Engineer: A histidine on one helix of our target, a VOC domain-containing protein from Actinomycetota, lies where the two chains of an antibody Fv meet. Here is the target: MNDAPVATLKMVTLDCGDPGASATFWSALLGWTVVHAEKDYAMLQGPSSALGFGRVENYQRPGWPNTQGSKQFHFDLAVDDLDAATEAAVHLGAIVPDEQPGETWRVLLDPAGHPFCLTNAANWG

The starting Fv is: VH: QVQLVQSGAEVKKPGASVKVSCKASGYISKFTPFNWVRQATGQGLEWMGWMLLDSGSTGYAQKFQGRVTMTRNTSISTAYMELSSLRSEDTAVYYCARYVTIKSGDGYTQSIVWGQGTTVTVSS VL: QSVLTQPPSVSAAPGQKVTISCSGSSSNLERSIFYWYQQLPGTAPKLLIYSNSYRASGIPDRFSGSKSGTSATLGITGLQTGDEADYYCGTVAVSSNFYVVFGGGTKLTVL

Here is the predicted structure of the unmutated complex.
Amino acid sequence: MNDAPVATLKMVTLDCGDPGASATFWSALLGWTVVHAEKDYAMLQGPSSALGFGRVENYQRPGWPNTQGSKQFHFDLAVDDLDAATEAAVHLGAIVPDEQPGETWRVLLDPAGHPFCLTNAANWG
Amino acid sequence: QVQLVQSGAEVKKPGASVKVSCKASGYISKFTPFNWVRQATGQGLEWMGWMLLDSGSTGYAQKFQGRVTMTRNTSISTAYMELSSLRSEDTAVYYCARYVTIKSGDGYTQSIVWGQGTTVTVSS
Amino acid sequence: QSVLTQPPSVSAAPGQKVTISCSGSSSNLERSIFYWYQQLPGTAPKLLIYSNSYRASGIPDRFSGSKSGTSATLGITGLQTGDEADYYCGTVAVSSNFYVVFGGGTKLTVL
């Protein structure tokens, strides 16, 4: 009887040009521990999942705005204060693009150019 | 294309306050704040805090809590930094700065636009 | 209270290469992101490197940055007399509150 799930999500892996730089950014932003760091890959361990960073030779970042469909996925992150979290993220190495589709969330780019969203924690109910 | 033009030099006595302005020309993003940094003569850089022009939200370095106030006038794209209870060690050049995102081909890079600096001298 | 230590000065001849170190004193810098700034005499600072190793817009590839643990390094190759300046590292310390920290600066002399 197969009531159990067929698979368990263990890790999301992001492509990048510099795994160490990406891991450092996400470790600082999320407070997750760097558990592996090499030239070609790095990994963070969170409370219930992991983030991986795989180096791609001649890495090309996704576009923003997403008019050419180069971004397929993104993270949505809850924060207590959207403006303060944006400022902290910028000082950690994030970029705030001018193109913002909404008023109650904010799109940022990580150092590898991956779009992600900050949303006030109250909006998650 | 964005330029930050600051108010002129000030000479103040200990105990007074100073208010430095920083006017942006050209387009500025609603979500990229102004930062204030100072530099005493022959010394390094010291971060004072940030202010977001659109909302007026601020965050101050702990050293300046209670003495610094950052405000804005959105109709003229101007940020202000006011420092009170001045003492001789507040003598410095005060800079405003903004991160800017430069789109180049298929990518983005980061840069910073700085104001020209405002010299504040505190002497008796 | 985080401290970033830089050598007070370095020097090298035109065409040579130099490195400038930036050493963090606190373990809370293990997750930090480093910046490098150039300040020419009488001018505002200029961003060279952000996010440890990325060059700011308009910065030639003879400038490079790297991070190892709580320390960062700025590399400059093909030195020019116009590179004579003060160089600052900076970082974001994230403990109980967000805070920006600068190193004391390194004076580069091109002889």
């Amino acid at each position: 009887m197969n009531d159990a799930p067929v698979a368990t999500l263990k890790m999301v892996t992001l492509d990048c040009g510099d795994p160490g730089a990406s891991a450092t950014f996400w470790s600082a932003l999320l407070g997750w521990t760097v558990v592996h760091a090499e030239k070609d890959y790095a990994m963070l361990q969170g409370p219930s999942s992991a983030l991986g960073f795989g180096r791609v030779e001649n890495y090309q970042r996704p576009g923003w705005p997403n008019t050419q469909g180069s971004k397929q996925f993104h993270f949505d992150l809850a924060v207590d204060d959207l403006d303060a979290a944006t400022e902290a993220a910028v000082h950690l190495g994030a970029i705030v693009p001018d193109e913002q589709p909404g008023e109650t969330w904010r799109v940022l780019l990580d150092p590898a150019g991956h779009p992600f969203c900050l949303t006030n924690a109250a909006n998650w109910g | 294309q964005v330029q930050l033009v600051q108010s002129g030099a000030e000479v103040k006595k200990p105990g007074a306050s100073v208010k430095v302005s920083c006017k942006a020309s050209g387009y500025i993003s609603k979500f990229t704040p102004f930062n204030w940094v100072r530099q005493a003569t022959g010394q390094g850089l010291e971060w004072m805090g940030w202010m977001l022009l659109d909302s007026g939200s601020t965050g101050y370095a702990q050293k300046f809590q209670g003495r610094v106030t950052m405000t804005r006038n959105t109709s003229i794209s101007t940020a202000y930094m006011e420092l009170s209870s001045l003492r001789s060690e507040d003598t410095a050049v005060y800079y405003c700065a903004r991160y800017v995102t430069i789109k180049s081909g298929d990518g983005y890079t980061q840069s910073i636009v700085w104001g020209q600096g405002t010299t504040v001298t505190v002497s008796s | 209270q985080s401290v970033l230590t830089q050598p007070p000065s370095v020097s090298a001849a035109p065409g040579q290469k130099v490195t400038i170190s930036c050493s963090g004193s606190s373990s809370n810098l293990e997750r930090s992101i480093f910046y490098w700034y150039q300040q020419l005499p009488g001018t505002a600072p200029k961003l060279l490197i952000y996010s440890n190793s990325y060059r700011a817009s308009g910065i030639p590839d003879r400038f490079s940055g790297s991070k190892s643990g709580t320390s960062a390094t700025l590399g400059i190759t093909g030195l020019q007399t116009g590179d004579e300046a003060d160089y600052y590292c900076g970082t974001v310390a994230v403990s109980s509150n967000f805070y920006v920290v600068f190193g004391g600066g390194t004076k580069l002399t091109v002889l």

How does it sit on that histidine?

Analyst: Every structure and binding effect here is a computed prediction, not a measurement. Numbering is sequential along each chain, with binder residues marked VH or VL and unmarked ones belonging to the target.

Target H91 hydrogen-bonds with VH N35 and is surrounded by side chains including VH Y99, VL Y35 and VL F98. VH also covers the acidic D83 and E87 on the same helix, while VL reaches a second helix around T24.

Engineer: What does VH S29A + VL S32H + VL I33F do, in CDR-H1 and CDR-L1?

Analyst: It is predicted to destabilize the complex, so the starting design remains the parent. The two serines only graze D98 and T24, whereas VL I33 rests against T24, F25 and L92. The mutant has no reliable pose, so its contacts cannot be read. A phenyl ring may be too bulky there, but the three mutations are not separated.

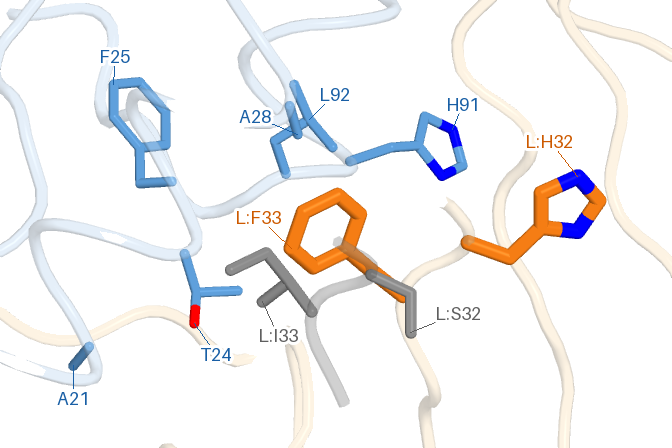
VL I33F + VL S32H near target T24, F25 and L92, with old side chains gray, new ones orange and target residues blue. Each close-up shows one of several predicted models, with close polar atoms joined by dashes; some don't hold up in repeat predictions, and the text doesn't count them.

Engineer: How about VL N52I, in CDR-L2?

Analyst: Predicted affinity rises, and this design becomes the parent. The asparagine hardly reaches T24, but isoleucine lies against both A21 and T24. Their methyl groups form a small nonpolar patch on the helix, which plausibly suits a hydrocarbon better than an amide. Elsewhere, VH T32 meets V96, VH Q110 meets G93, and VL Y35 adds a hydrogen bond to the G93 backbone.

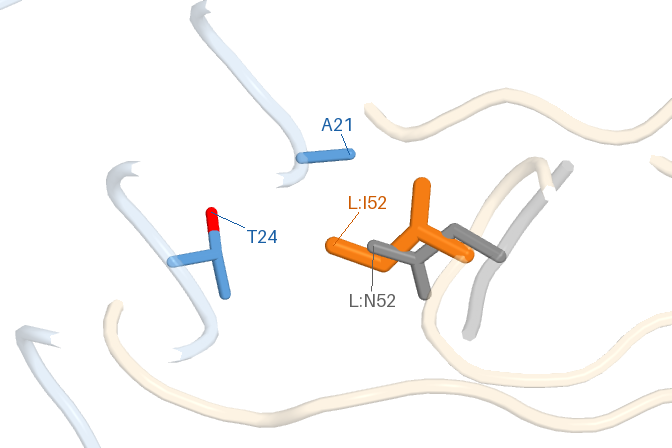
VL N52I beside target A21 and T24.

Engineer: And VH D106H, in CDR-H3?

Analyst: Predicted affinity holds about level, and the parent stays. Aspartate skims the loop at P62, G63 and W64, and histidine skims R61, P62 and G63. Neither engages it closely, which may be why losing the charge matters little.

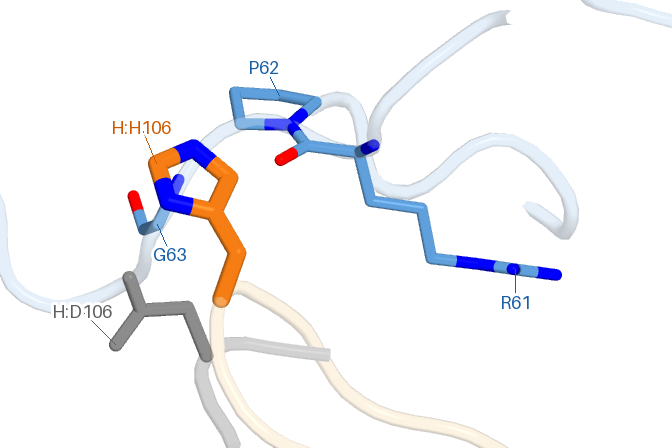
VH D106H beside target R61, P62 and G63.

Engineer: In the same CDR, what comes of VH G107E + VH T109M + VH Q110I?

Analyst: That design is expected to be a weaker binder and is set aside. The new glutamate makes closer contact with R61, and methionine, like threonine before it, only brushes I95. VH Q110 hydrogen-bonds to the backbone of V90 and A94 and leans on G93. Isoleucine contacts I95 instead, and its side chain cannot form those bonds. VH Y108 also loses its bond to the W64 backbone. The missing amide is a likely cause, though this design does not isolate it.

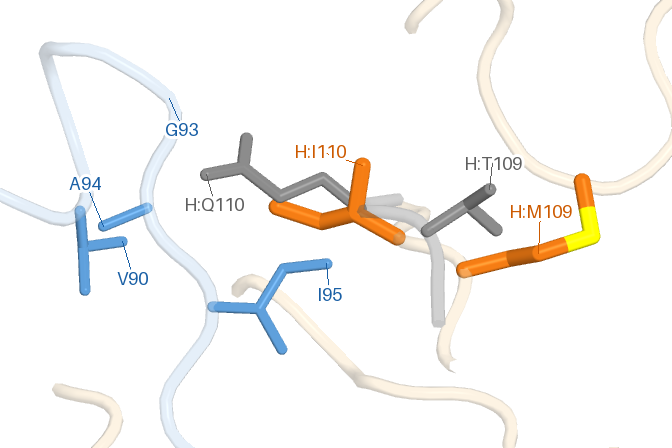
VH Q110I + VH T109M with target V90, G93, A94 and I95.

Engineer: What about VL I33L + VL S51T, in CDR-L1 and CDR-L2?

Analyst: Predicted affinity falls, so neither is kept. Leucine retains the contacts with T24, F25 and L92. Threonine, like serine, bonds to the L92 backbone and sits against P111. Farther off, VH T32 loses V96 and VH Q110 loses G93, but the local contacts do not explain the result.

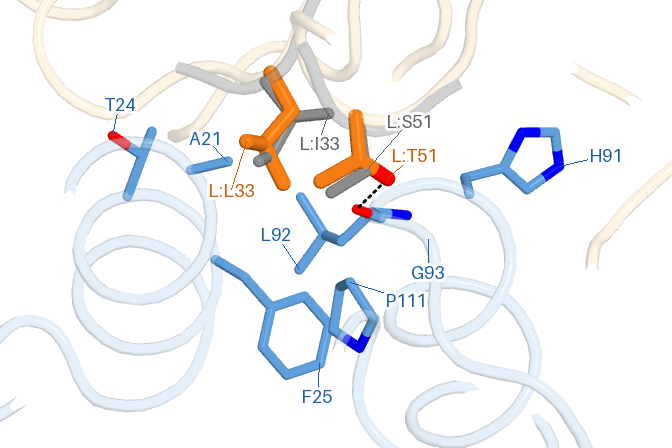
VL I33L + VL S51T among target T24, F25, L92 and P111.

Engineer: How does VH Q110F fare alone?

Analyst: It is predicted to destabilize the complex, and the parent stands. The ring lies against I95 but gives up the G93 contact and the bonds to the V90 and A94 backbone. VH T101 and VH Y108 also lose their bonds to the backbone of V96 and W64, respectively. This single mutation suggests that the exposed backbone at the helix end needs a polar partner, and that nonpolar contact does not compensate.

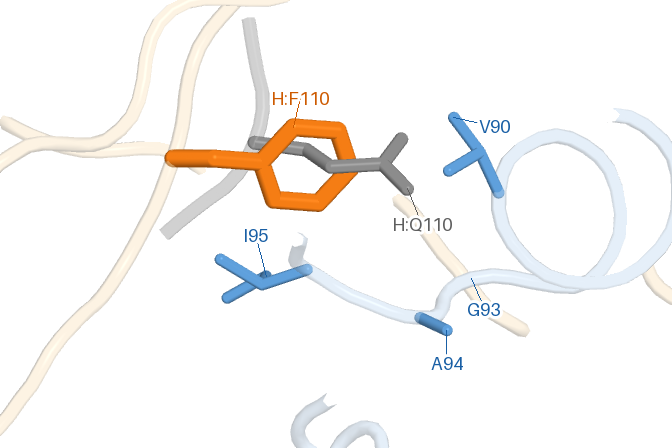
VH Q110F with target V90, G93, A94 and I95.

Engineer: What happens with VL R31S, in CDR-L1?

Analyst: Expected binding is about the same, so the parent keeps its arginine. Although that residue hydrogen-bonds to S27 and the W32 backbone in the starting model, in the parent it only grazes that region. Serine makes no consistent contact, and a salt bridge appears elsewhere between VH K30 and E103. The arginine seems to contribute little here.

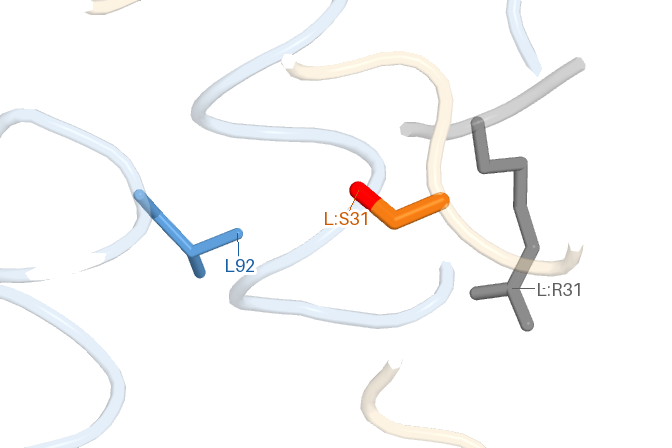
VL R31S with target L92, the old binder overlaid on the new pose.

Engineer: And VH S55N + VL Y50F, in CDR-H2 and the VL framework?

Analyst: A weaker binder is expected, and the pair is dropped. Asparagine preserves the serine's hydrogen bond to D83. The tyrosine lightly touches R61, G93 and I95, while phenylalanine settles onto G93. In CDR-H3, VH D106 gains a backbone bond with W64 as VH Y108 loses its own, and VH Q110 loses contact with G93. These shifts do not single out either mutation.

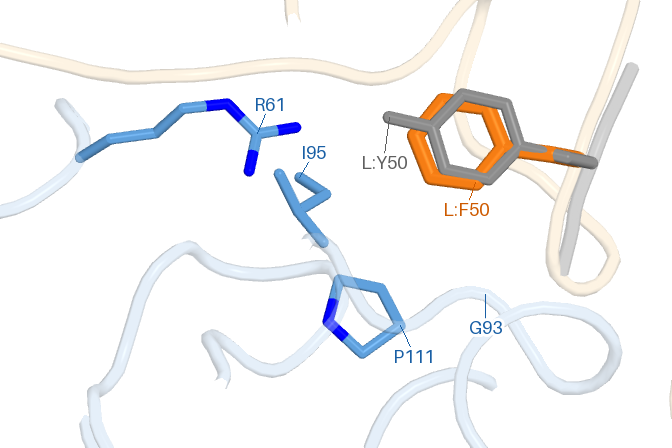
VL Y50F near target R61, G93, I95 and P111.

Engineer: What is the call on VH S57I + VL S32R + VL I52L?

Analyst: Predicted affinity falls, leaving the parent in place. VH S57, in CDR-H2, offers its hydroxyl to D83, while isoleucine cannot bond to that carboxylate and scarcely reaches it. At VL position 52, leucine keeps T24 but loses A21. Arginine at VL position 32 is as marginal to T24 as serine. The bonds from VH Y27 to D98 and VH N35 to E87 also disappear, so several losses could contribute.

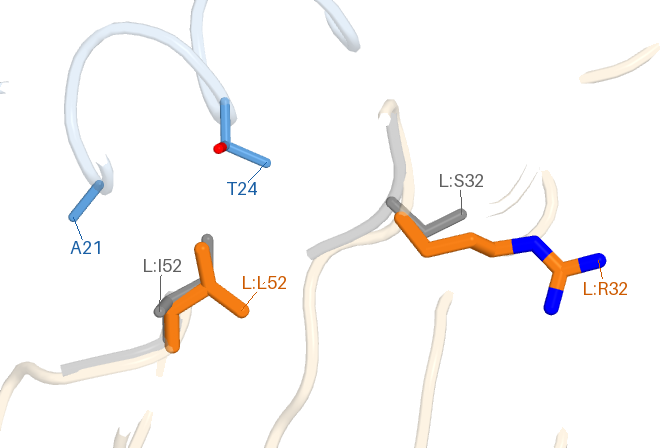
VL I52L + VL S32R beside target A21 and T24.

Engineer: How about VH F31E + VH K103H + VH Q110M, across CDR-H1 and CDR-H3?

Analyst: Together they are predicted to destabilize the complex, and none carries forward. VH F31 spreads over V96, Q100 and R106, whereas glutamate keeps only R106, and nearby VH Y27 lets go of D98. Histidine just reaches W64, where lysine has no stable contact. Methionine lies on G93 and I95 without the glutamine's backbone bonds. That fits the other VH Q110 replacements, though removing the aromatic ring may also cost something.

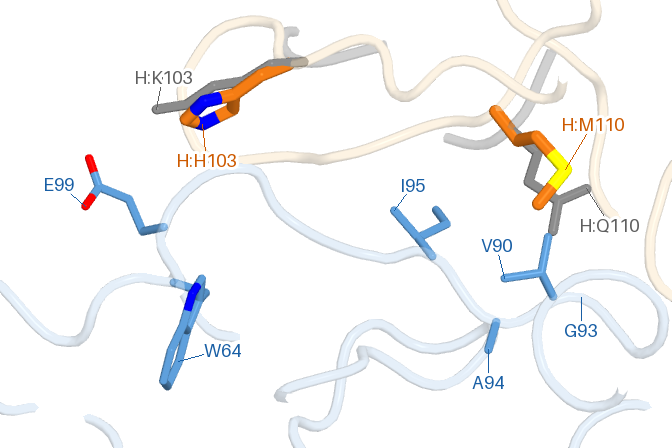
VH Q110M + VH K103H with target W64, V90, G93, A94 and I95.

Engineer: What does VH P33S + VL S51R do, in CDR-H1 and CDR-L2?

Analyst: This design is expected to be a stronger binder and becomes the parent. Proline merely rests against E87, while serine hydrogen-bonds to it, a natural pairing for a carboxylate. In VL, arginine gives up the serine's bond to the L92 backbone, keeps P111 and adds G93. VL Y54 gains a bond to D18 and contact with A21, although VH T101 and VH Y108 lose bonds to the target backbone. Either mutation could account for the gain.

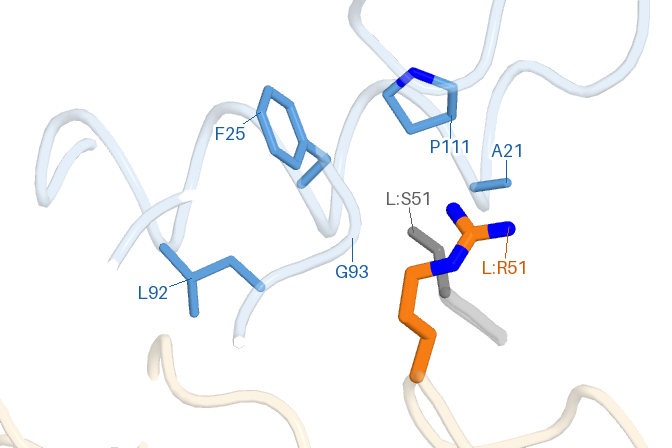
VL S51R near target L92, G93 and P111.

Engineer: And VH T101M, in CDR-H3?

Analyst: The complex is predicted to be about as stable as before, so the parent is unchanged. Both side chains lie against I95, and the longer methionine finds no additional partner.

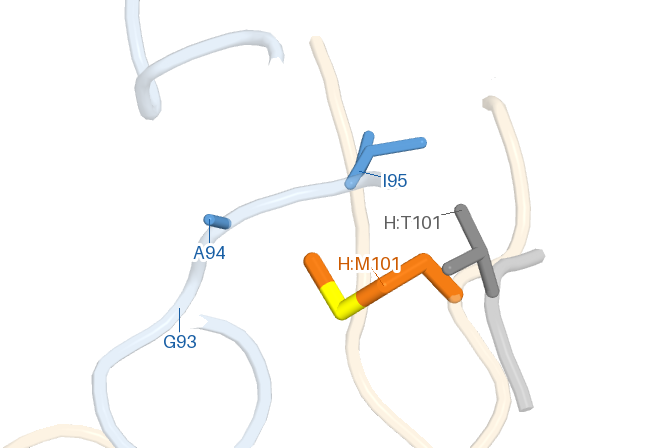
VH T101M beside target G93, A94 and I95.

Engineer: What about VL I33V?

Analyst: Predicted affinity is essentially unchanged, and the parent stays. In this parent the isoleucine's close contact is with L92 alone, and valine preserves it. The smaller branched side chain appears sufficient.

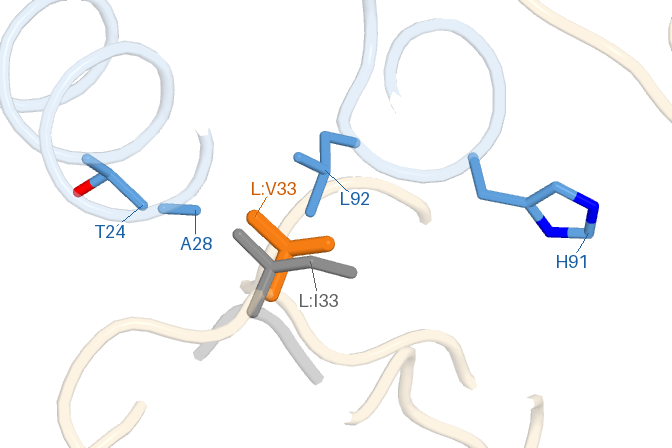
VL I33V with target T24, A28, H91 and L92.

Engineer: How does VH T101A + VL I33V + VL R51S come out?

Analyst: It is predicted to stabilize the complex, and all three mutations are kept. Alanine only grazes I95 and V96, where threonine presses on I95. Valine holds L92, and the restored serine trades G93 for its bond to the L92 backbone while keeping P111. VH T32 regains V96, VH K103 bonds to the W64 backbone and VH Y108 reaches P97, though the bonds from VH Y27 to D98 and VL Y54 to D18 are lost.

Since VL I33V is neutral alone, the gain probably comes from the other mutations or the combination. Alanine may give CDR-H3 room to settle.

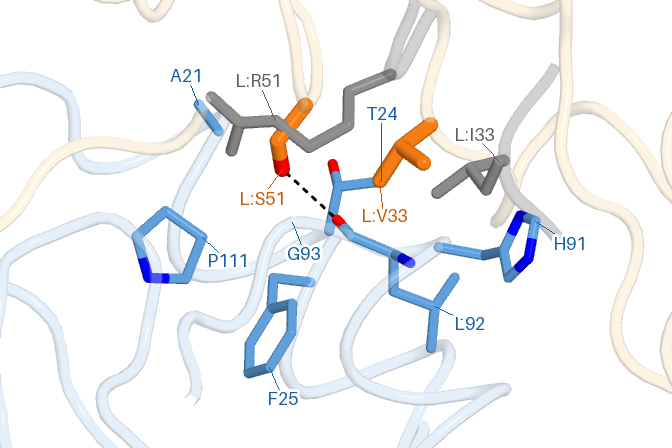
VL R51S + VL I33V among target T24, H91, L92, G93 and P111.

Engineer: Which design ranks highest overall?

Analyst: That one, which is expected to be a far stronger binder than the start and has a confidently modelled interface. It differs from the start by VH P33S + VH T101A + VL I33V + VL N52I, and reads: VH: QVQLVQSGAEVKKPGASVKVSCKASGYISKFTSFNWVRQATGQGLEWMGWMLLDSGSTGYAQKFQGRVTMTRNTSISTAYMELSSLRSEDTAVYYCARYVAIKSGDGYTQSIVWGQGTTVTVSS VL: QSVLTQPPSVSAAPGQKVTISCSGSSSNLERSVFYWYQQLPGTAPKLLIYSISYRASGIPDRFSGSKSGTSATLGITGLQTGDEADYYCGTVAVSSNFYVVFGGGTKLTVL

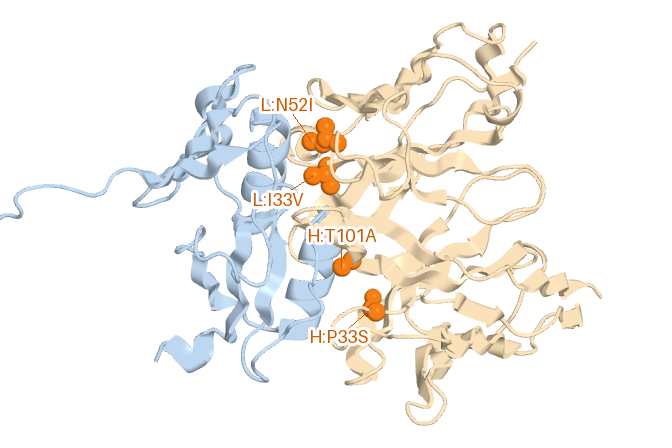
The whole final complex, with the target pale blue, the binder pale orange and side chains that differ from the start as orange spheres.

Engineer: So what does this target want from a binder?

Analyst: The predictions favor enclosing H91 with aromatic side chains at VH Y99, VL Y35 and VL F98, and laying VH W50 along the same helix, though no design varies these. The acidic D83 and E87 take small hydrogen-bond donors: VH S55 and VH S57 for the former, VH S33 and VH N35 for the latter. The backbone at the helix end takes polar groups from VH Q110, VL Y35 and VL S51.

The clearest preferences, each supported by a single mutation, are glutamine at VH position 110 and isoleucine at VL position 52, against A21 and T24. Valine or isoleucine serves at VL position 33, while the peripheral VH D106 and VL R31 tolerate the replacements tried.

The predictions argue against exchanging VH Q110 for a hydrophobic residue. Less certainly, because these mutations come in groups, they also disfavor an acid in place of VH F31, a nonpolar replacement for VH S57, and leucine or phenylalanine at VL position 33.